The target is the UPF0122 protein HMPREF9129_1784 from Peptoniphilaceae, possibly a single domain of it: MIEIENVLEINMLLDFYSKLLTEKQEKAISMYYEDDFSLNEIAETLNITKQAVSDNIKRAVQNLEHYEKILGLVENYNKSISRKEKLLNLLENLKNSSSDLNLEMFNEIISLINDEEVQNGI

The starting binder is a nanobody (VHH) of 116 residues: EVQLVESGGGLVQPGRSLTLSCAASGFTFSDADYGWYRQAPGKQRELVAAIVGDRTFYADSVKGRFTISRDNAKNSIYLQMNSLRPEDTALYYCAAVSSDTDDYYWGQGTQVTVSS

Computed backbone of the complex, before any changes:
Amino acid sequence: MIEIENVLEINMLLDFYSKLLTEKQEKAISMYYEDDFSLNEIAETLNITKQAVSDNIKRAVQNLEHYEKILGLVENYNKSISRKEKLLNLLENLKNSSSDLNLEMFNEIISLINDEEVQNGI
Amino acid sequence: EVQLVESGGGLVQPGRSLTLSCAASGFTFSDADYGWYRQAPGKQRELVAAIVGDRTFYADSVKGRFTISRDNAKNSIYLQMNSLRPEDTALYYCAAVSSDTDDYYWGQGTQVTVSS
């Protein structure tokens, strides 16, 4: 079992970059990391050797990391989420420290912030 | 020795156009992917545009205004910047990631200043 942090990282990379992988690479890596198949099960399903499965997965991971180095889409998404959380927290603190806040306007601001999403995909 | 050399920066008025160039040497040009990044004073470096294989990618703030391209015969990458705004003022960097070495290379940058 790969550590849960590595699985989450790879799945995030796949969410943004799977279209850039070859068909063989994408299938092998998704079966392994998304579907939790063993290398032997993937080899039987794809009718290739276990070594070929391992090689396809290694190359796919290398390619995903390469794409992230140049494009930074995962990093940008994570920063956007962190910035959104900090903004919502600051607004809640402002609300709690104000005695004459227009709650309808405040809730509209919160709604607009929650509707702001990072674009998925490329 | 790997080198990325940017050129074409300068001072321009808002609404005008500018073309940045990046000359690459020291590796097989077609074996790498390329990007343009920018960094304004006091801000983090951000991706502006990239060419990965046959596909291009753009930051939302520049879509429709900027175009990245490459010329394999000249070992060069370009950034065409149209309808420039003061917010585009930054130091612009060319970057390359080689698929063979997995090494990441940066140029020294070229300054673009958009001001009246």
């Amino acid at each position: 079992m790969i550590e849960i942090e590595n699985v989450l990282e790879i799945n995030m990379l796949l969410d943004f970059y799977s279209k850039l992988l070859t068909e063989k690479q994408e299938k092998a890596i998704s079966m392994y990391y998304e579907d939790d198949f063993s290398l032997n099960e993937i080899a039987e399903t794809l009718n290739i050797t276990k070594q070929a499965v391992s090689d396809n997965i290694k190359r796919a991971v290398q390619n995903l990391e390469h794409y992230e180095k140049i494009l930074g889409l995962v990093e940008n998404y994570n920063k956007s989420i962190s910035r959104k959380e900090k903004l919502l927290n600051l607004l809640e603190n402002l609300k709690n420290s104000s005695s004459d806040l227009n709650l309808e306007m405040f809730n509209e601001i919160i709604s607009l912030i929650n509707d702001e999403e990072v674009q998925n995909g490329i | 020795e790997v080198q990325l050399v940017e050129s074409g920066g300068g001072l321009v008025q808002p609404g005008r156009s500018l073309t940045l160039s990046c000359a690459a040497s020291g590796f097989t040009f077609s074996d790498a992917d390329y990007g343009w990044y920018r960094q304004a004073p006091g801000k983090q470096r951000e991706l502006v545009a990239a060419i990965v294989g046959d596909r291009t990618f753009y930051a939302d703030s520049v879509k429709g205004r900027f175009t990245i391209s490459r010329d394999n015969a000249k070992n060069s990458i370009y950034l065409q910047m149209n309808s420039l705004r003061p917010e585009d003022t930054a130091l612009y960097y060319c970057a390359a990631v080689s698929s063979d070495t997995d090494d990441y290379y940066w140029g020294q940058g070229t300054q673009v200043t958009v001001s009246s």

The site on the target combines helical residues (K19, L20, E65 to Y67, K69 to L71, and K79) with a loop running from Q119 to I122. All structures and binding effects described here are computed, and none has been measured. Numbering runs sequentially along each chain and follows no antibody scheme. Each mutant is built on the best design so far, the incumbent, and compared with it. The first incumbent is the starting nanobody, which cannot be placed reliably on the target.

## Mutant 1: position 57

F to I at position 57, in CDR2, is expected to reduce affinity. The side chain stays hydrophobic but trades a flat ring for a smaller, branched shape. Neither design has a dependable pose, so no particular contact can be blamed, and F57 stays.

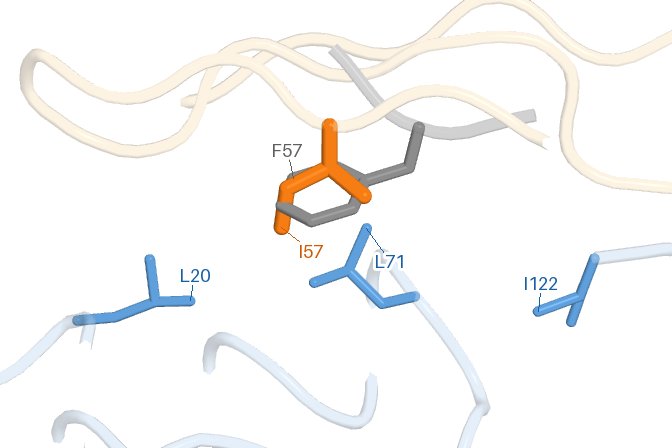
F to I at position 57, with the old side chain in gray, the new one in orange and target L20, L71 and I122 in blue. Here and below, any dashes link polar atoms that lie close in one sampled model; only those that persist from model to model count as bonds in the text.

## Mutant 2: positions 34 and 99

Y to F at position 34 in CDR1, together with S to T at position 99 in CDR3, leaves predicted affinity about the same. One substitution removes a hydroxyl and the other adds a methyl group. The binding geometry remains uncertain, and neither is kept.

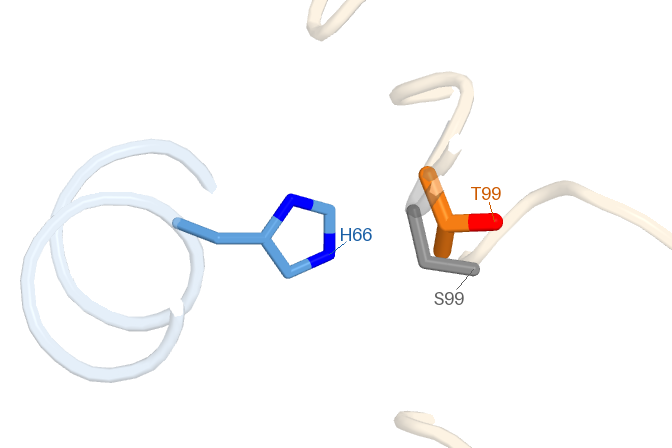
S to T at position 99, shown with target H66.

## Mutant 3: position 102

D to L at position 102, in CDR3, is expected to make little difference to affinity. Replacing a carboxylate with a hydrocarbon of similar shape leaves the pose unresolved, and the starting design remains the incumbent.

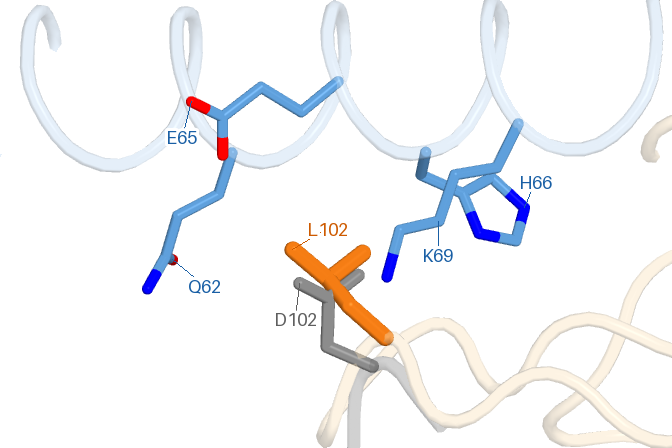
D to L at position 102, with target Q62, E65, H66 and K69.

## Mutant 4: position 57

With F to W at position 57, affinity is expected to fall. There are no trustworthy contacts to compare, but a larger aromatic ring is evidently no substitute for phenylalanine, which suggests that size or shape matters here. F57 is retained.

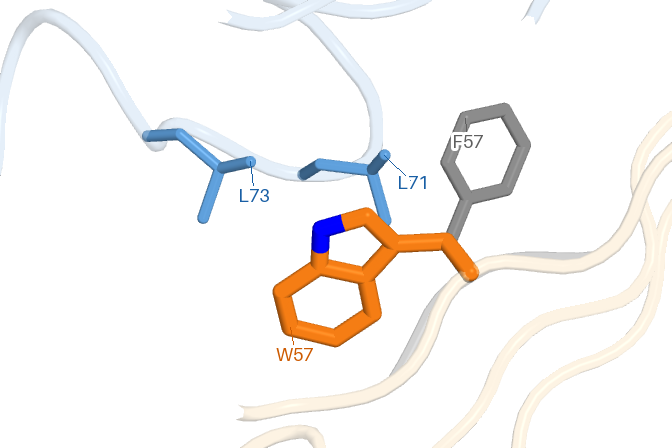
F to W at position 57, with the old binder laid onto the new pose and target L71 and L73 drawn.

## Mutant 5: position 98

S to D at position 98, in CDR3, has no appreciable effect on predicted affinity. The added negative charge does not settle the nanobody into a credible pose, and serine stays.

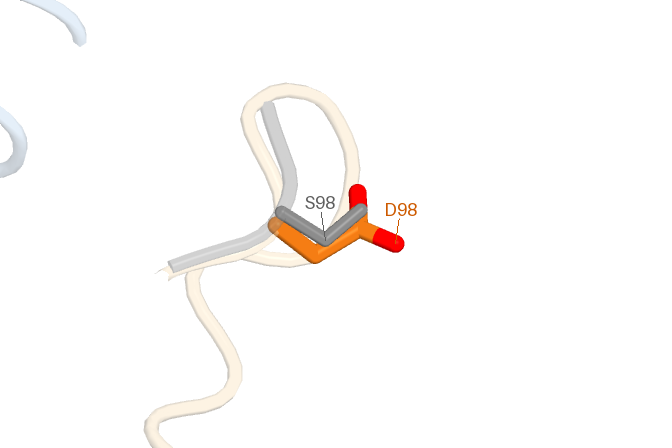
S to D at position 98, with no target residue near enough to draw.

## Mutant 6: positions 57 and 98

Combining F to L at position 57 with S to G at position 98 is expected to reduce affinity. The pose is again uncertain. Losing the phenyl ring would fit the other results at position 57, but glycine may also loosen CDR3, and the effects cannot be separated. Both substitutions are dropped.

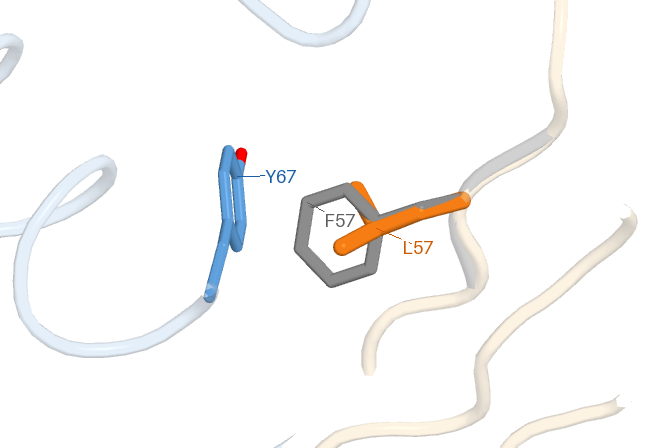
F to L at position 57, with the old binder laid onto the new pose and target Y67 drawn.

## Mutant 7: position 102

D to N at position 102 is expected to enhance affinity greatly. The nanobody now takes a well-defined pose. Binder N102 lies against target H66 and hydrogen bonds to it and to the backbone of target Q62, while its own backbone hydrogen bonds to target K69.

Asparagine is nearly the same size as aspartate, but it is neutral and its amide can donate hydrogen bonds, as a backbone carbonyl requires. Leucine also removes the charge and brings no gain, so the amide's hydrogen bonding is the likelier explanation. This mutant becomes the incumbent.

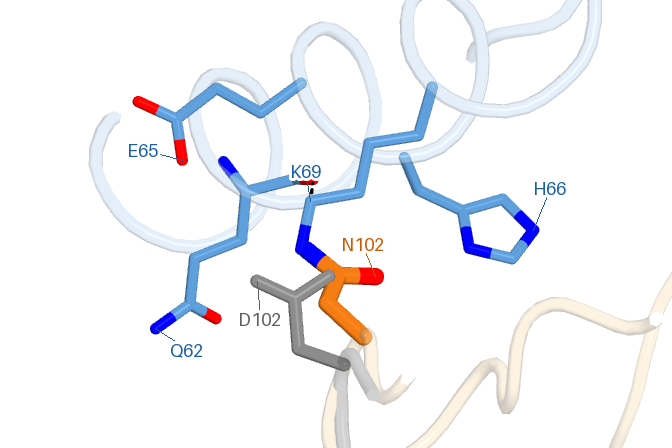
D to N at position 102, with target Q62, E65, H66 and K69.

## Mutant 8: position 35

G to Y at position 35, in CDR1, is expected to reduce affinity sharply. Binder G35 makes no persistent contact with the target, yet with tyrosine there the complex can no longer be modelled reliably. The large ring may crowd the interface or displace neighbouring binder side chains. Glycine is kept.

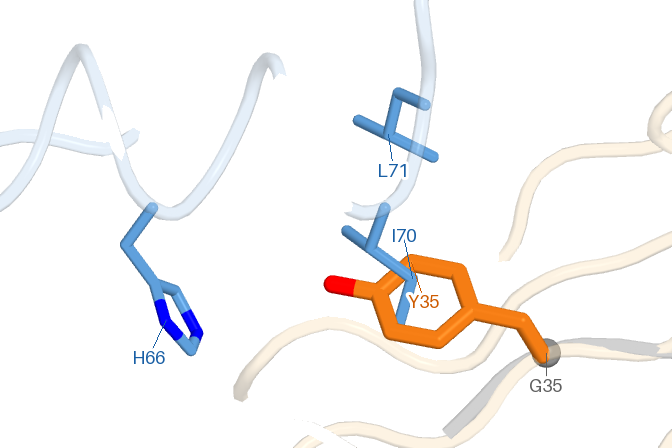
G to Y at position 35, with the mutant laid onto the earlier design's pose and target H66, I70 and L71 drawn.

## Mutant 9: position 55

Lower affinity is predicted for R to V at position 55, in CDR2. Binder R55 rests against target L20, whereas valine only grazes it. Arginine has a long aliphatic stem beneath its charge, and valine probably lacks the reach to replace it. R55 stays.

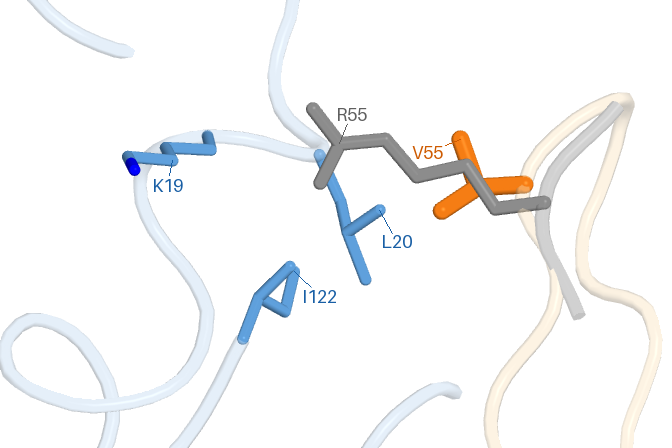
R to V at position 55, with target K19, L20 and I122.

## Mutant 10: position 52

V to W at position 52, in CDR2, brings a large drop in expected affinity. Binder V52 sits against target Y67 and I70, and with tryptophan the pose becomes indeterminate. The surface is hydrophobic, but the indole is probably too bulky for the available space. The incumbent is unchanged.

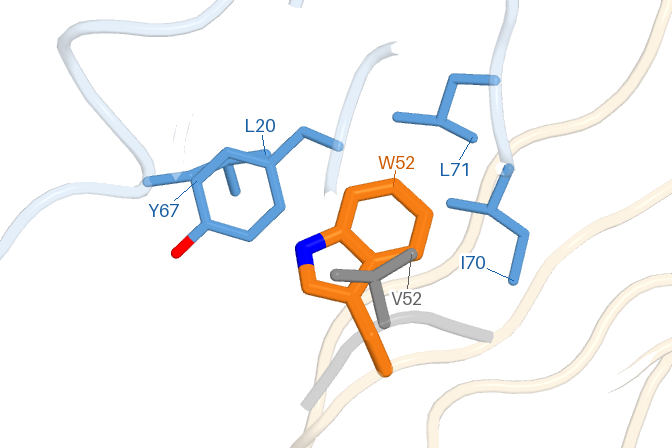
V to W at position 52, with the mutant laid onto the earlier design's pose and target L20, Y67, I70 and L71 drawn.

## Mutant 11: position 52

V to I at position 52 is expected to enhance affinity. Isoleucine preserves the packing against target Y67 and I70 and also reaches target L71. Taken with the tryptophan result, this suggests a small hydrophobic gap that accepts an extra carbon but not a fused ring. I52 joins N102 in the incumbent.

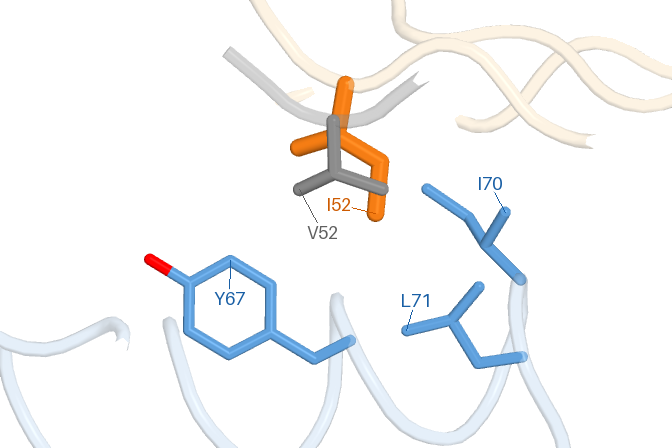
V to I at position 52, with target Y67, I70 and L71.

## Mutant 12: position 98

Predicted affinity hardly moves with S to F at position 98. Serine only brushes target H66, and the much larger phenylalanine does no more, so this side chain seems poorly placed to add to the interface. The substitution is not kept.

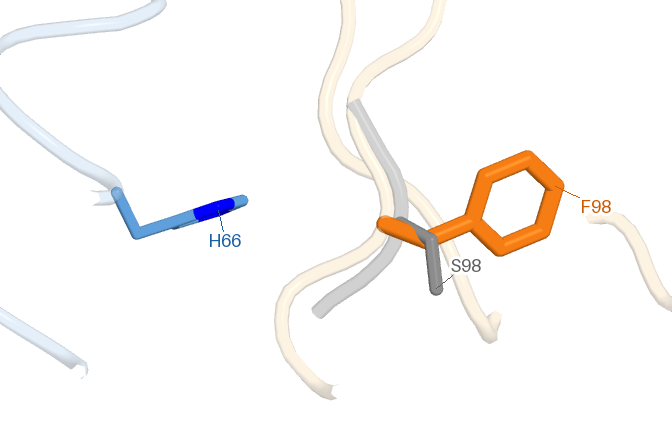
S to F at position 98, shown with target H66.

## Mutant 13: positions 99 and 104

S to I at position 99 and Y to D at position 104, both in CDR3, are together expected to enhance affinity. Binder residue 99 has only glancing contact with target H66 before and after. Binder Y104 lies against target K69 and hydrogen bonds to its backbone; D104 keeps the packing and exchanges that bond for a salt bridge with the lysine. Nearby, binder N102 gains a hydrogen bond to the backbone of target E65.

Charge pairing is a plausible contributor, as is a small adjustment of the loop, but neither substitution is tested alone. Both pass into the new incumbent.

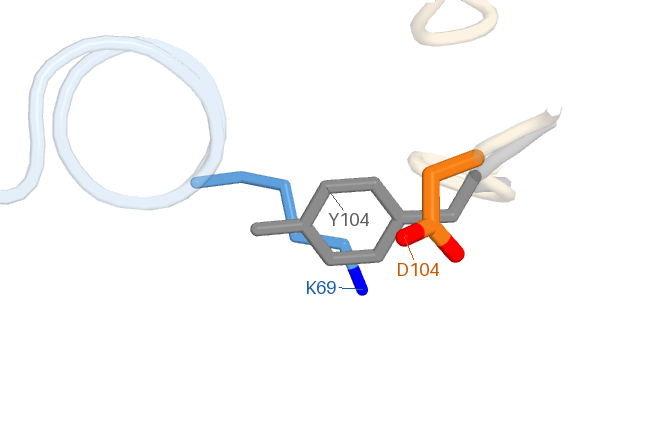
Y to D at position 104, shown with target K69.

## Mutant 14: position 33

D to S at position 33, in CDR1, is expected to reduce affinity. Binder D33 touches target H66 and hydrogen bonds to it, whereas S33 lies against target L20 in a shifted pose. The losses spread: binder Q44 gives up its hydrogen bond to target K79, binder D60 its packing against target G121, and binder N102 its packing against target H66. The aspartate seems to help hold the whole nanobody in register, and it is retained.

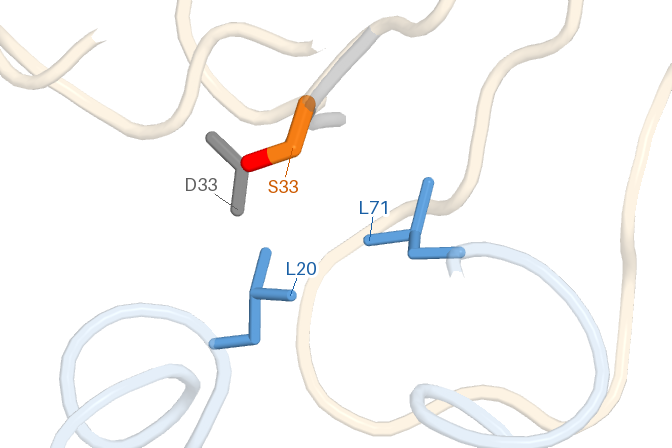
D to S at position 33, with the old binder laid onto the new pose and target L20 and L71 drawn.

## Mutant 15: position 54

D to E at position 54, in CDR2, is expected to leave affinity essentially unchanged. The charge is conserved, and neither the shorter nor the longer side chain engages the target consistently. D54 stays.

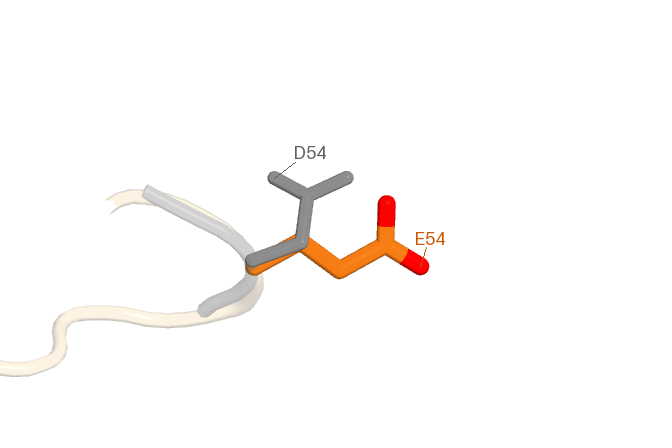
D to E at position 54, with no target residue near enough to draw.

## Mutant 16: positions 98 and 104

S to L at position 98 with D to A at position 104 gives about the same predicted affinity as the incumbent. Leucine, like serine, merely skims target H66. Alanine loses the salt bridge and most of the contact with target K69, and the contacts do not explain why this costs so little. The salt bridge may be worth little, as is common for ion pairs exposed to water, or leucine may compensate in some unseen way. Neither substitution is carried forward.

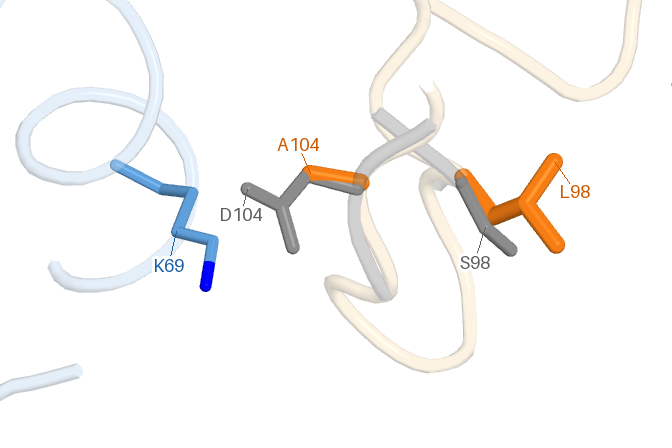
D to A at position 104 and S to L at position 98, with target K69 drawn.

## The best design and what the target favors

Mutant 13 ranks best overall, with a confidently modelled interface and far higher expected affinity than the start. It carries V to I at position 52, S to I at position 99, D to N at position 102 and Y to D at position 104.

Its sequence is: EVQLVESGGGLVQPGRSLTLSCAASGFTFSDADYGWYRQAPGKQRELVAAIIGDRTFYADSVKGRFTISRDNAKNSIYLQMNSLRPEDTALYYCAAVSIDTNDDYWGQGTQVTVSS

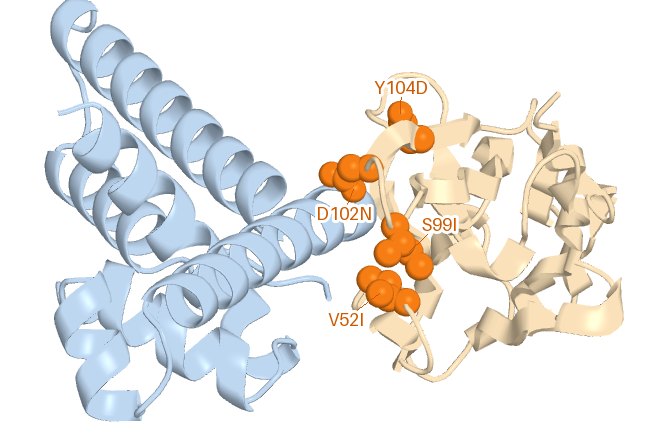
The whole final complex, with the target in pale blue, the binder in pale orange and the side chains that differ from the start as orange spheres.

The predictions favor hydrogen-bonding partners around target H66. The clearest preference is for asparagine at binder position 102, which bonds to both the histidine and the adjacent target backbone, while aspartate at binder position 33 engages the same histidine. Binder V97 adds packing against target H66, K69 and I70. Aspartate at binder position 104 suits target K69, although its benefit is seen only alongside binder I99 and its salt bridge does not appear essential.

On the hydrophobic surface formed by target L20, Y67, I70, L71 and I122, the predictions favor closely fitted CDR2 side chains. That means isoleucine at position 52, the reach of arginine at 55, and phenylalanine at 57, which in the final complex lies against target L20, L71 and I122.

The framework extends the modelled interface, though no mutant tests these positions. Binder Y37 hydrogen bonds to the backbone of target I70, binder Q44 to target K79, and binder D60 to target Q119 and G121, while binder L47 rests against target L71 and I122.

The predictions argue against large rings at binder positions 35 and 52, serine at 33, valine at 55, and either a smaller aliphatic side chain or a larger ring at 57. The substitutions tried singly at binder positions 54 and 98, which have little or no contact with the target, offer no expected gain.